# Mutating a nanobody against a Lactobacillus iners PTS subunit

The target is the lactose/cellobiose-specific IIB subunit of the PTS system from Lactobacillus iners.

Target sequence: MNKKVTIACTTGLSASILVTKIKQLITDDAITIESTTASQIADIIKQQKTDLLLLAPQLAYLRDQVNELILQKSNNKILVRYISIDLYSQLNANQTLEQIKKIL

Starting nanobody, numbered sequentially like the target: QVQLVESGGGLVRPGGSLRLSCAASGSLSGINSMGWYRQAPGKQRELVARILFLGTTKYADSVKGRFTISRDNAKNAVYLQMNSLKPEDTAVYYCNARLGIGGVYDYWGQGTQVTVSS

Co-folded model of the target and the binder:
Amino acid sequence: MNKKVTIACTTGLSASILVTKIKQLITDDAITIESTTASQIADIIKQQKTDLLLLAPQLAYLRDQVNELILQKSNNKILVRYISIDLYSQLNANQTLEQIKKIL
Amino acid sequence: QVQLVESGGGLVRPGGSLRLSCAASGSLSGINSMGWYRQAPGKQRELVARILFLGTTKYADSVKGRFTISRDNAKNAVYLQMNSLKPEDTAVYYCNARLGIGGVYDYWGQGTQVTVSS
Repeated sequence: MNKKVTIACTTGLSASILVTKIKQLITDDAITIESTTASQIADIIKQQKTDLLLLAPQLAYLRDQVNELILQKSNNKILVRYISIDLYSQLNANQTLEQIKKIL
Repeated sequence: QVQLVESGGGLVRPGGSLRLSCAASGSLSGINSMGWYRQAPGKQRELVARILFLGTTKYADSVKGRFTISRDNAKNAVYLQMNSLKPEDTAVYYCNARLGIGGVYDYWGQGTQVTVSS
């Protein structure tokens, strides 16, 4: 199965670094990974542009709004998870990829 | 840490329109939502319209269909387009920003007067 993973943070900078590190660990699996910004989250959810949306811990203040958008569509298939503060502060690509594989 | 400056108020006849602007400056990370409240003399401050960071809008019933809230993320500004104004819309309008998880930090502007009168 081809699965798309999107990692979001406020400006996209730290997420892009983490994504770059994770890409170095991905073999020819059916996982595509990208980074994005907090401002793009609403479009990603409404247009279902990803299978798994991983949110940096700095975005916890948006939790209720993200949940509301997910619930607005009865057929919403996007999985949403938050990366732990420990993993994100270290930009831990290995453990983040491990979590992605467990979710998908 | 967040400064809010309203503009665009004034005197207008019934049926007229006004556009309020609120410019935000300072430490703007973590803004959960922005909105407009109003307070008429002798009344409690009431919500008029609110826009969440992810775009959901909420309106008081008394203004639905007449007022539209919008946000310009590039300018860190929020706007209130007020159409079909009525004398009961006369009030001081305040910009509000909520920050943090659950919106626990509130910031308020100084207010701008809107007067709807013949």

All structures and binding effects described here are computed, and none has been measured.

## L52I + T56L

In the binder's CDR2, L52 packs against target Q65, while T56 grazes target E68, L69 and Q72. How does L52I + T56L compare with the starting reference?

It ranks far lower, with no reliable binding pose. Both side chains change shape, and this trial cannot separate their effects.

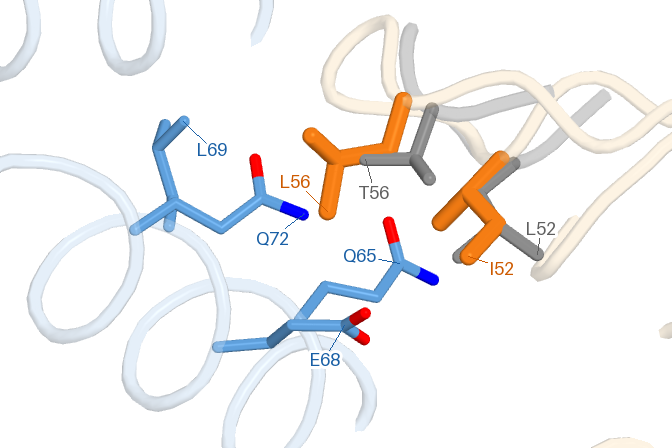
L52I + T56L near target Q65, E68, L69 and Q72, with old side chains gray, new ones orange and target residues blue. Only one of the repeated predictions is pictured each time, with dashes for its possible hydrogen bonds; only those that persist from model to model count as bonds in the text.

## G30V

Binder G30, in CDR1, only brushes target Y61. What does valine do here?

Predicted binding is weaker, and the pose becomes uncertain. A side chain that branches next to the backbone may suit this loop poorly.

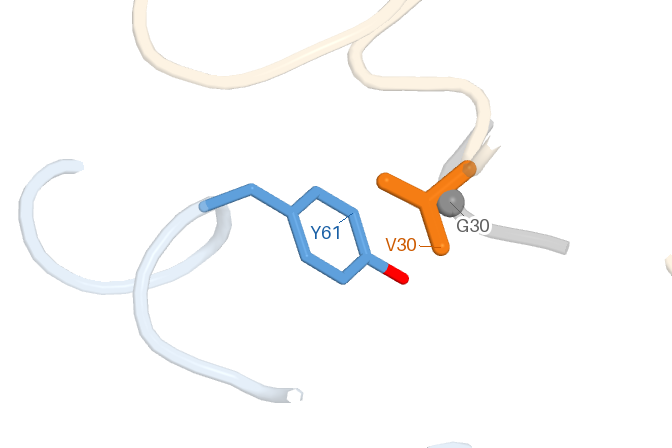
G30V beside target Y61.

## G30A + F53L

Binder G30 lightly touches target Y61. Binder F53, in CDR2, packs against target A38, S39 and L62, and its backbone hydrogen-bonds to target Q65. How does G30A + F53L fare?

The pair ranks far lower and finds no convincing pose. Losing the ring may leave that patch underfilled, though the alanine could also contribute.

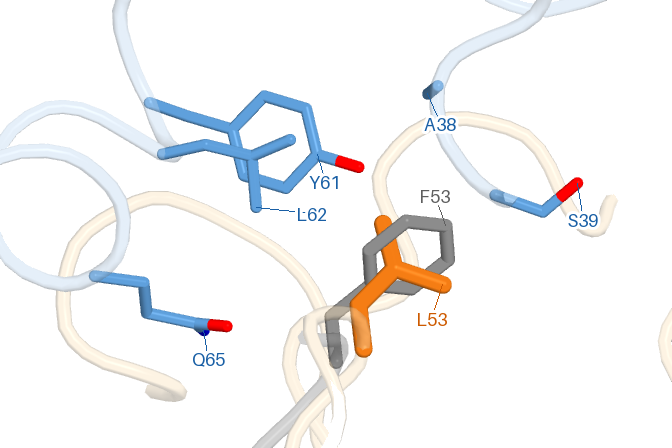
F53L with target A38, S39, Y61, L62 and Q65.

## T56H

Binder T56 just reaches target E68, L69 and Q72. What follows from histidine?

The design ranks lower. H56 skims only target Q72, and binder L54 loses its packing against target L69, so the ring may disturb its neighbor.

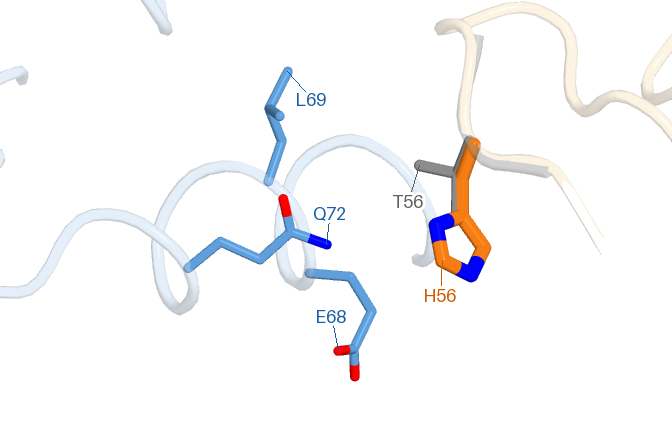
T56H near target E68, L69 and Q72.

## F53Y + L54S

Beside F53 and its target A38, S39 and L62 patch, binder L54 packs against target I41, Q65, V66 and L69, with a backbone hydrogen bond to Q65. What if each becomes hydroxyl-bearing?

Predicted binding is much weaker, with no dependable pose. Polar groups probably suit this largely nonpolar surface badly, but neither mutation is isolated.

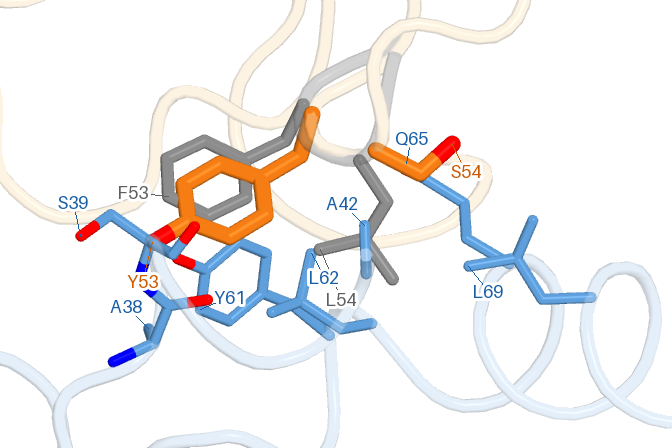
F53Y + L54S, overlaid on the earlier pose, with target A38, S39, L62, Q65 and L69.

## I31Q

Binder I31, in CDR1, makes glancing contact with target Y61. How does polar glutamine compare?

It ranks lower, and the pose is uncertain. So faint a contact does not explain the drop.

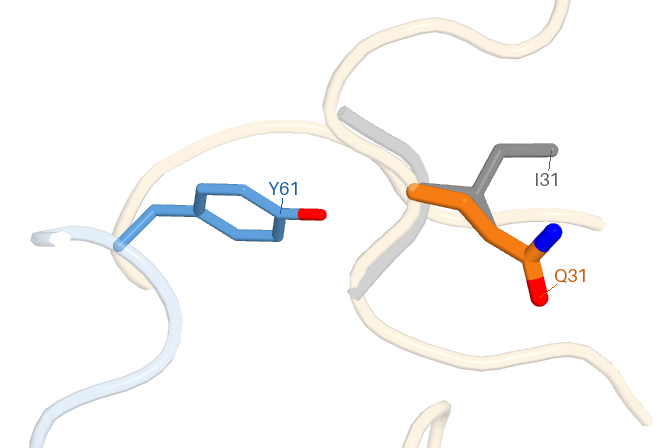
I31Q beside target Y61.

## N32F + F53I

Binder N32, in CDR1, hydrogen-bonds to the backbone of target Y61 and, through both side chain and backbone, to target Q65. Binder F53 covers target A38, S39 and L62. What does N32F + F53I do?

The ranking falls sharply, and no reliable pose emerges. Losing asparagine's side-chain hydrogen bonds, the ring at 53, or both could be responsible.

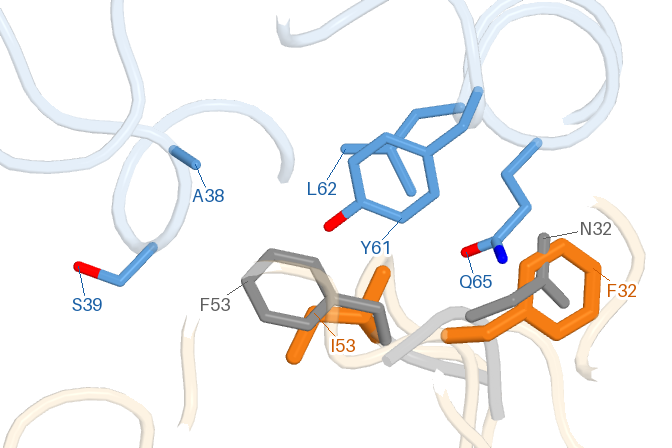
N32F + F53I with target A38, S39, Y61, L62 and Q65.

## L54G + L99K

Binder L54 rests on target I41, Q65, V66 and L69, while L99, in CDR3, has no consistent target contact. How do glycine and lysine fare together?

They rank far lower, without a convincing pose. Glycine probably empties the nonpolar patch, although the lysine may matter too.

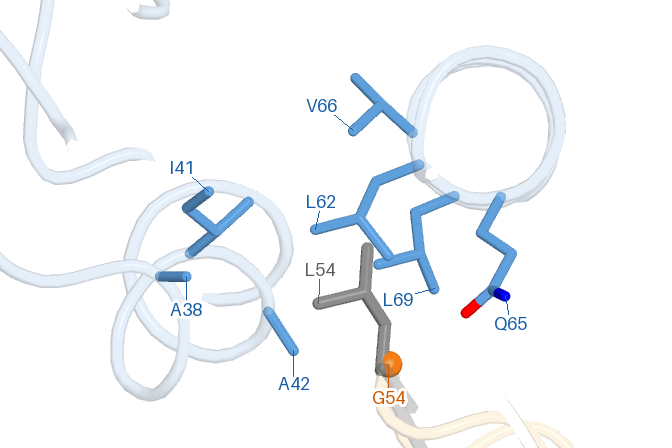
L54G, overlaid on the earlier pose, with target I41, Q65, V66 and L69.

## L54D

Binder L54 meets the hydrocarbon side chains of target I41, V66 and L69. What happens with similarly sized aspartate?

Predicted binding is far weaker, and no pose is trustworthy. Burying a charge here would likely cost it its water without supplying a partner.

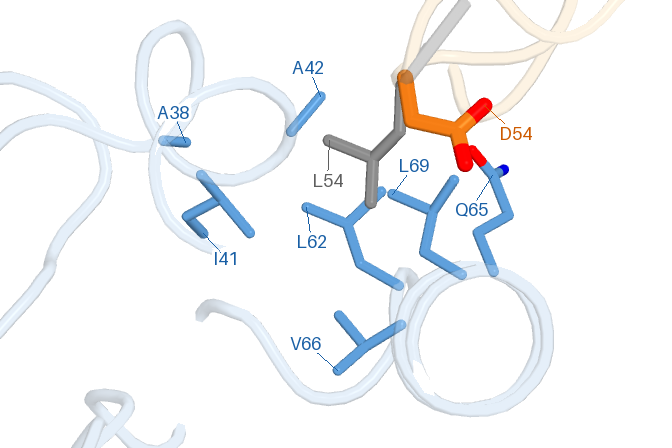
L54D, overlaid on the earlier pose, with target I41, Q65, V66 and L69.

## G30Y

Binder G30 has no side chain and scarcely meets target Y61. What does tyrosine change?

The design ranks higher and becomes the reference. Y30 packs against target Q58 and Y61, and this added surface probably explains the gain. The backbone of binder I31 now hydrogen-bonds to target Y61, while binder N32 loses its bond to that residue and binder I101 leaves target A60.

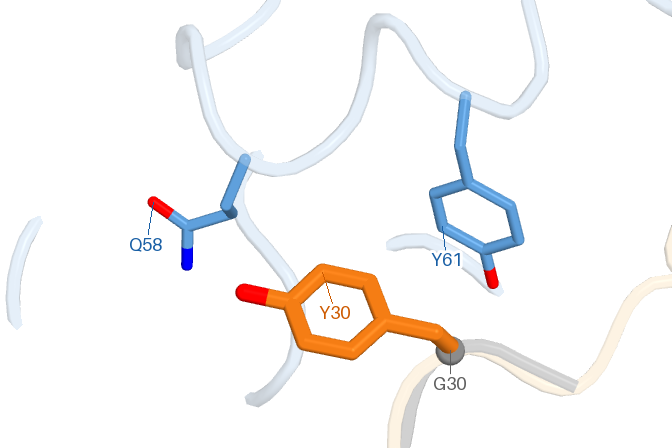
G30Y with target Q58 and Y61.

## L54K

Binder L54 still packs against target I41, Q65, V66 and L69. How does a long, positive side chain compare?

Lysine ranks far lower, with no dependable pose. Together with aspartate, it suggests that this patch rejects either charge.

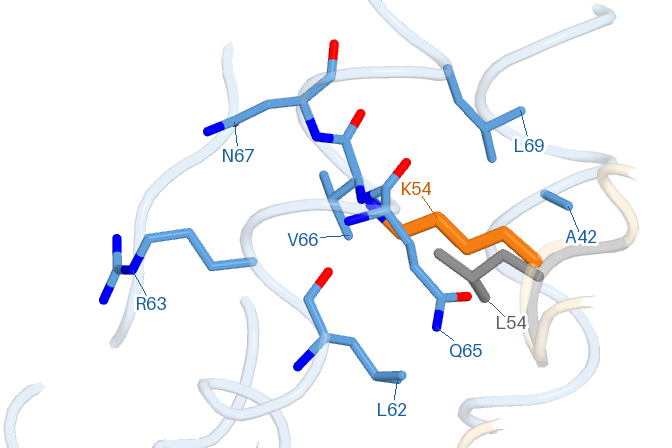
L54K, overlaid on the earlier pose, with target L62, Q65, V66 and L69.

## Y30W + L54F

Binder Y30 lies against target Q58 and Y61, and binder L54 against target I41, Q65, V66 and L69. What comes of enlarging both?

Predicted binding is weaker. W30 keeps tyrosine's partners, and F54 keeps leucine's while adding target L62. The contacts do not explain the decline, and either mutation could cause it.

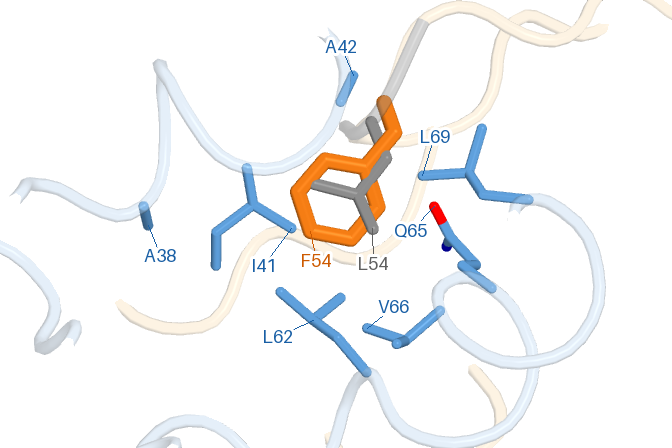
L54F with target I41, L62, Q65, V66 and L69.

## Y30W + L54D

Binder Y30 touches target Q58 and Y61, while binder L54 covers the patch around target V66. What if tryptophan is paired with aspartate?

This combination ranks far lower and has no reliable pose. Aspartate is the likelier cause, since it did the same alone, whereas W30 held a pose alongside F54.

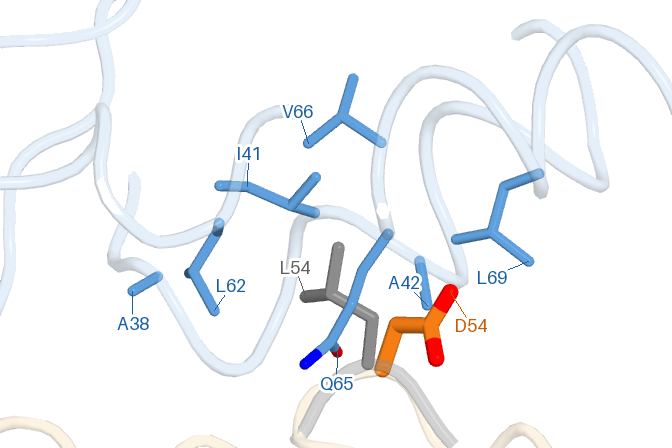
L54D, overlaid on the earlier pose, with target I41, Q65, V66 and L69.

## N32Y

In the current reference, binder N32 makes only a backbone hydrogen bond to target Q65. How does tyrosine fare?

Predicted binding is stronger, and N32Y joins G30Y in the reference. Y32 keeps the backbone bond, packs against target Y61, D64 and Q65, and hydrogen-bonds to D64. Its ring and hydroxyl appear well matched to this mix of aromatic and polar neighbors.

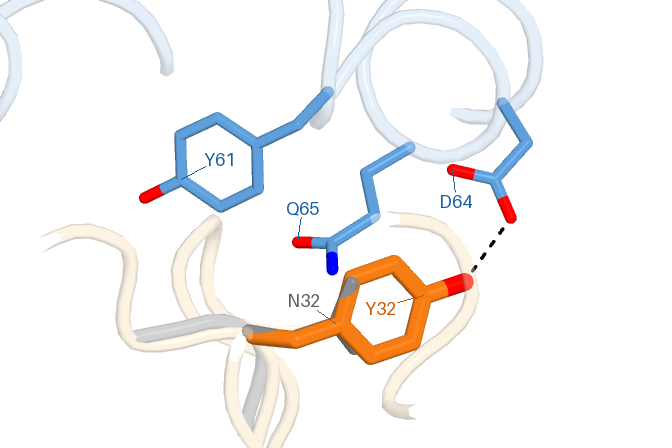
N32Y with target Y61, D64 and Q65.

## L52I

Binder L52 packs against target Q65. What does its isomer do as a single mutation?

Isoleucine ranks far lower, leaving no convincing pose. Size and hydrophobicity hardly change, so the position of the branch probably matters.

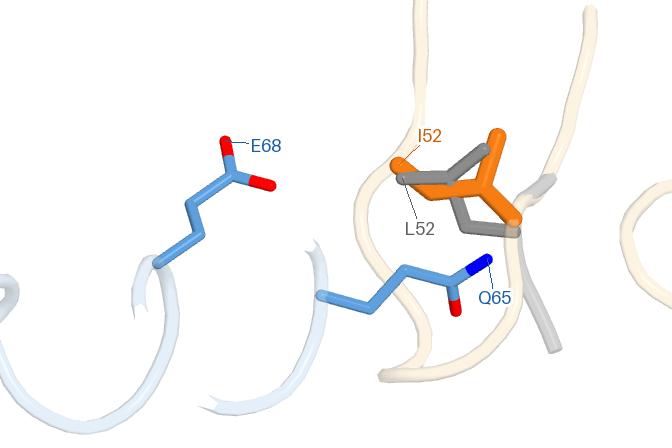
L52I, overlaid on the earlier pose, with target Q65 and E68.

## I31V + T56I

The backbone of binder I31 hydrogen-bonds to target Y61, and binder T56 now packs against target E68. What is the effect of I31V + T56I?

The pair ranks higher, and both mutations enter the reference. V31 keeps the backbone bond, while I56 packs against target Q65, E68 and L69. Binder K58 gains a salt bridge to target E68, and binder I101 loses its packing on target Y61. Broader packing at 56 may help, but neither mutation is tested alone.

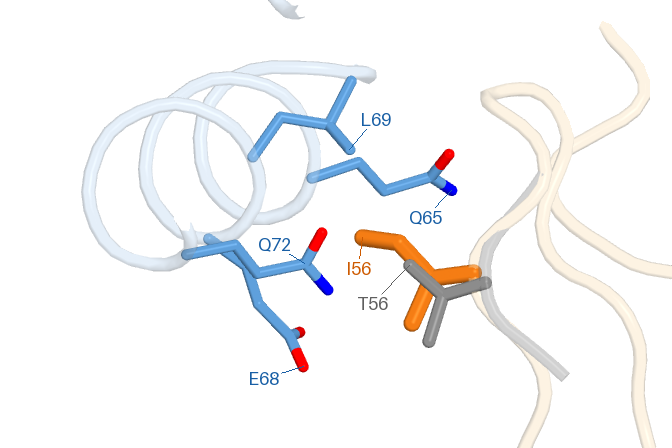
T56I with target Q65, E68, L69 and Q72.

## Y30V

Binder Y30 now packs only against target Y61. How does valine compare?

Predicted binding is much weaker. V30 still meets Y61, but binder Y32 loses its hydrogen bond to target D64 and its packing on D64 and Q65. As G30V also suggested, branching here may unsettle the loop.

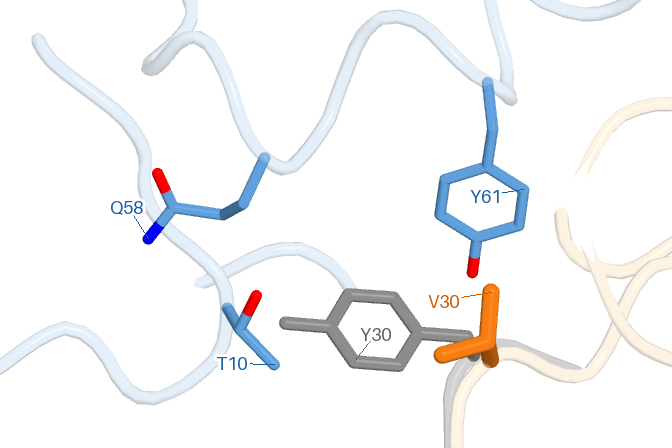
Y30V with target T10, Q58 and Y61.

## L52N

Binder L52 sits against polar target Q65. What happens if it becomes polar too?

Asparagine ranks far lower, with no trustworthy pose. Read alongside L52I, this suggests that the site needs both leucine's shape and its nonpolar character.

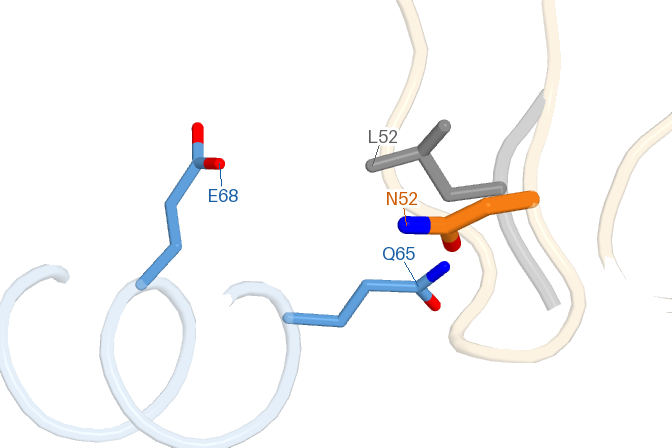
L52N, overlaid on the earlier pose, with target Q65 and E68.

## Y30S

Binder Y30 rests against target Y61. What does small, unbranched serine do?

It ranks lower, though the drop is smaller than with valine. S30 still packs against Y61, and binder I101 regains contact with that target residue. Serine probably offers less surface than the ring it replaces.

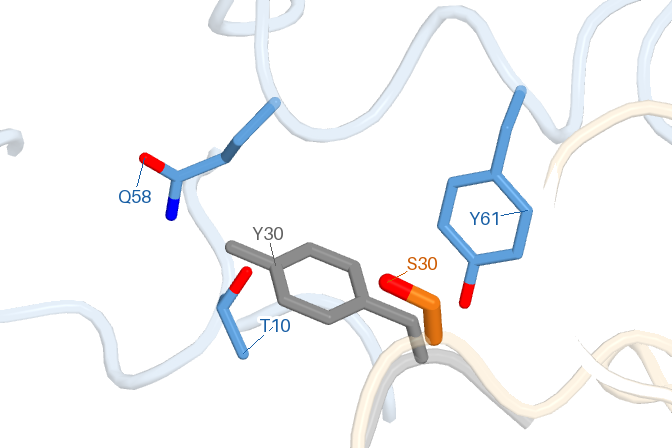
Y30S with target T10, Q58 and Y61.

## The final design

The best design carries G30Y + I31V + N32Y + T56I. It ranks far higher than the start, and its interface is predicted with confidence.

Final sequence: QVQLVESGGGLVRPGGSLRLSCAASGSLSYVYSMGWYRQAPGKQRELVARILFLGITKYADSVKGRFTISRDNAKNAVYLQMNSLKPEDTAVYYCNARLGIGGVYDYWGQGTQVTVSS

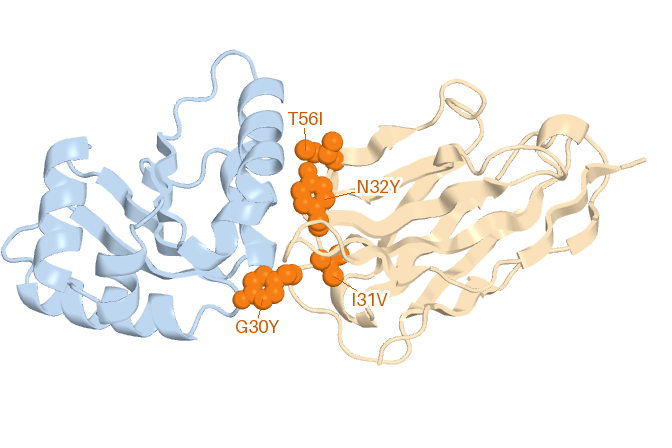
The final complex, with the target pale blue, the binder pale orange and the mutated side chains as orange spheres.

## What this target wants

The predictions favor a binder whose CDR1 and CDR2 gather around target Y61 and Q65. In CDR1, they favor tyrosine at 30 against Y61, and tyrosine at 32, which also hydrogen-bonds to target D64. Position 31 binds Y61 through its backbone, and the higher-ranking designs hold valine or isoleucine there. The backbones of binder 32, 53 and 54 all hydrogen-bond to target Q65.

In CDR2, the predictions favor leucine at 52 against target Q65, and leucine at 54 against target I41, V66 and L69. F53, on target A38 and L62, looks worth keeping, though it is only ever replaced alongside another mutation. Isoleucine at 56, introduced with V31, extends the packing across target Q65, E68 and L69, while binder K58 pairs with E68.

The predictions argue against charge at 54, isoleucine or asparagine at 52, valine or serine at 30, glutamine at 31 and histidine at 56. Small residues at 54 also look unfavorable, though that evidence comes only from paired mutations.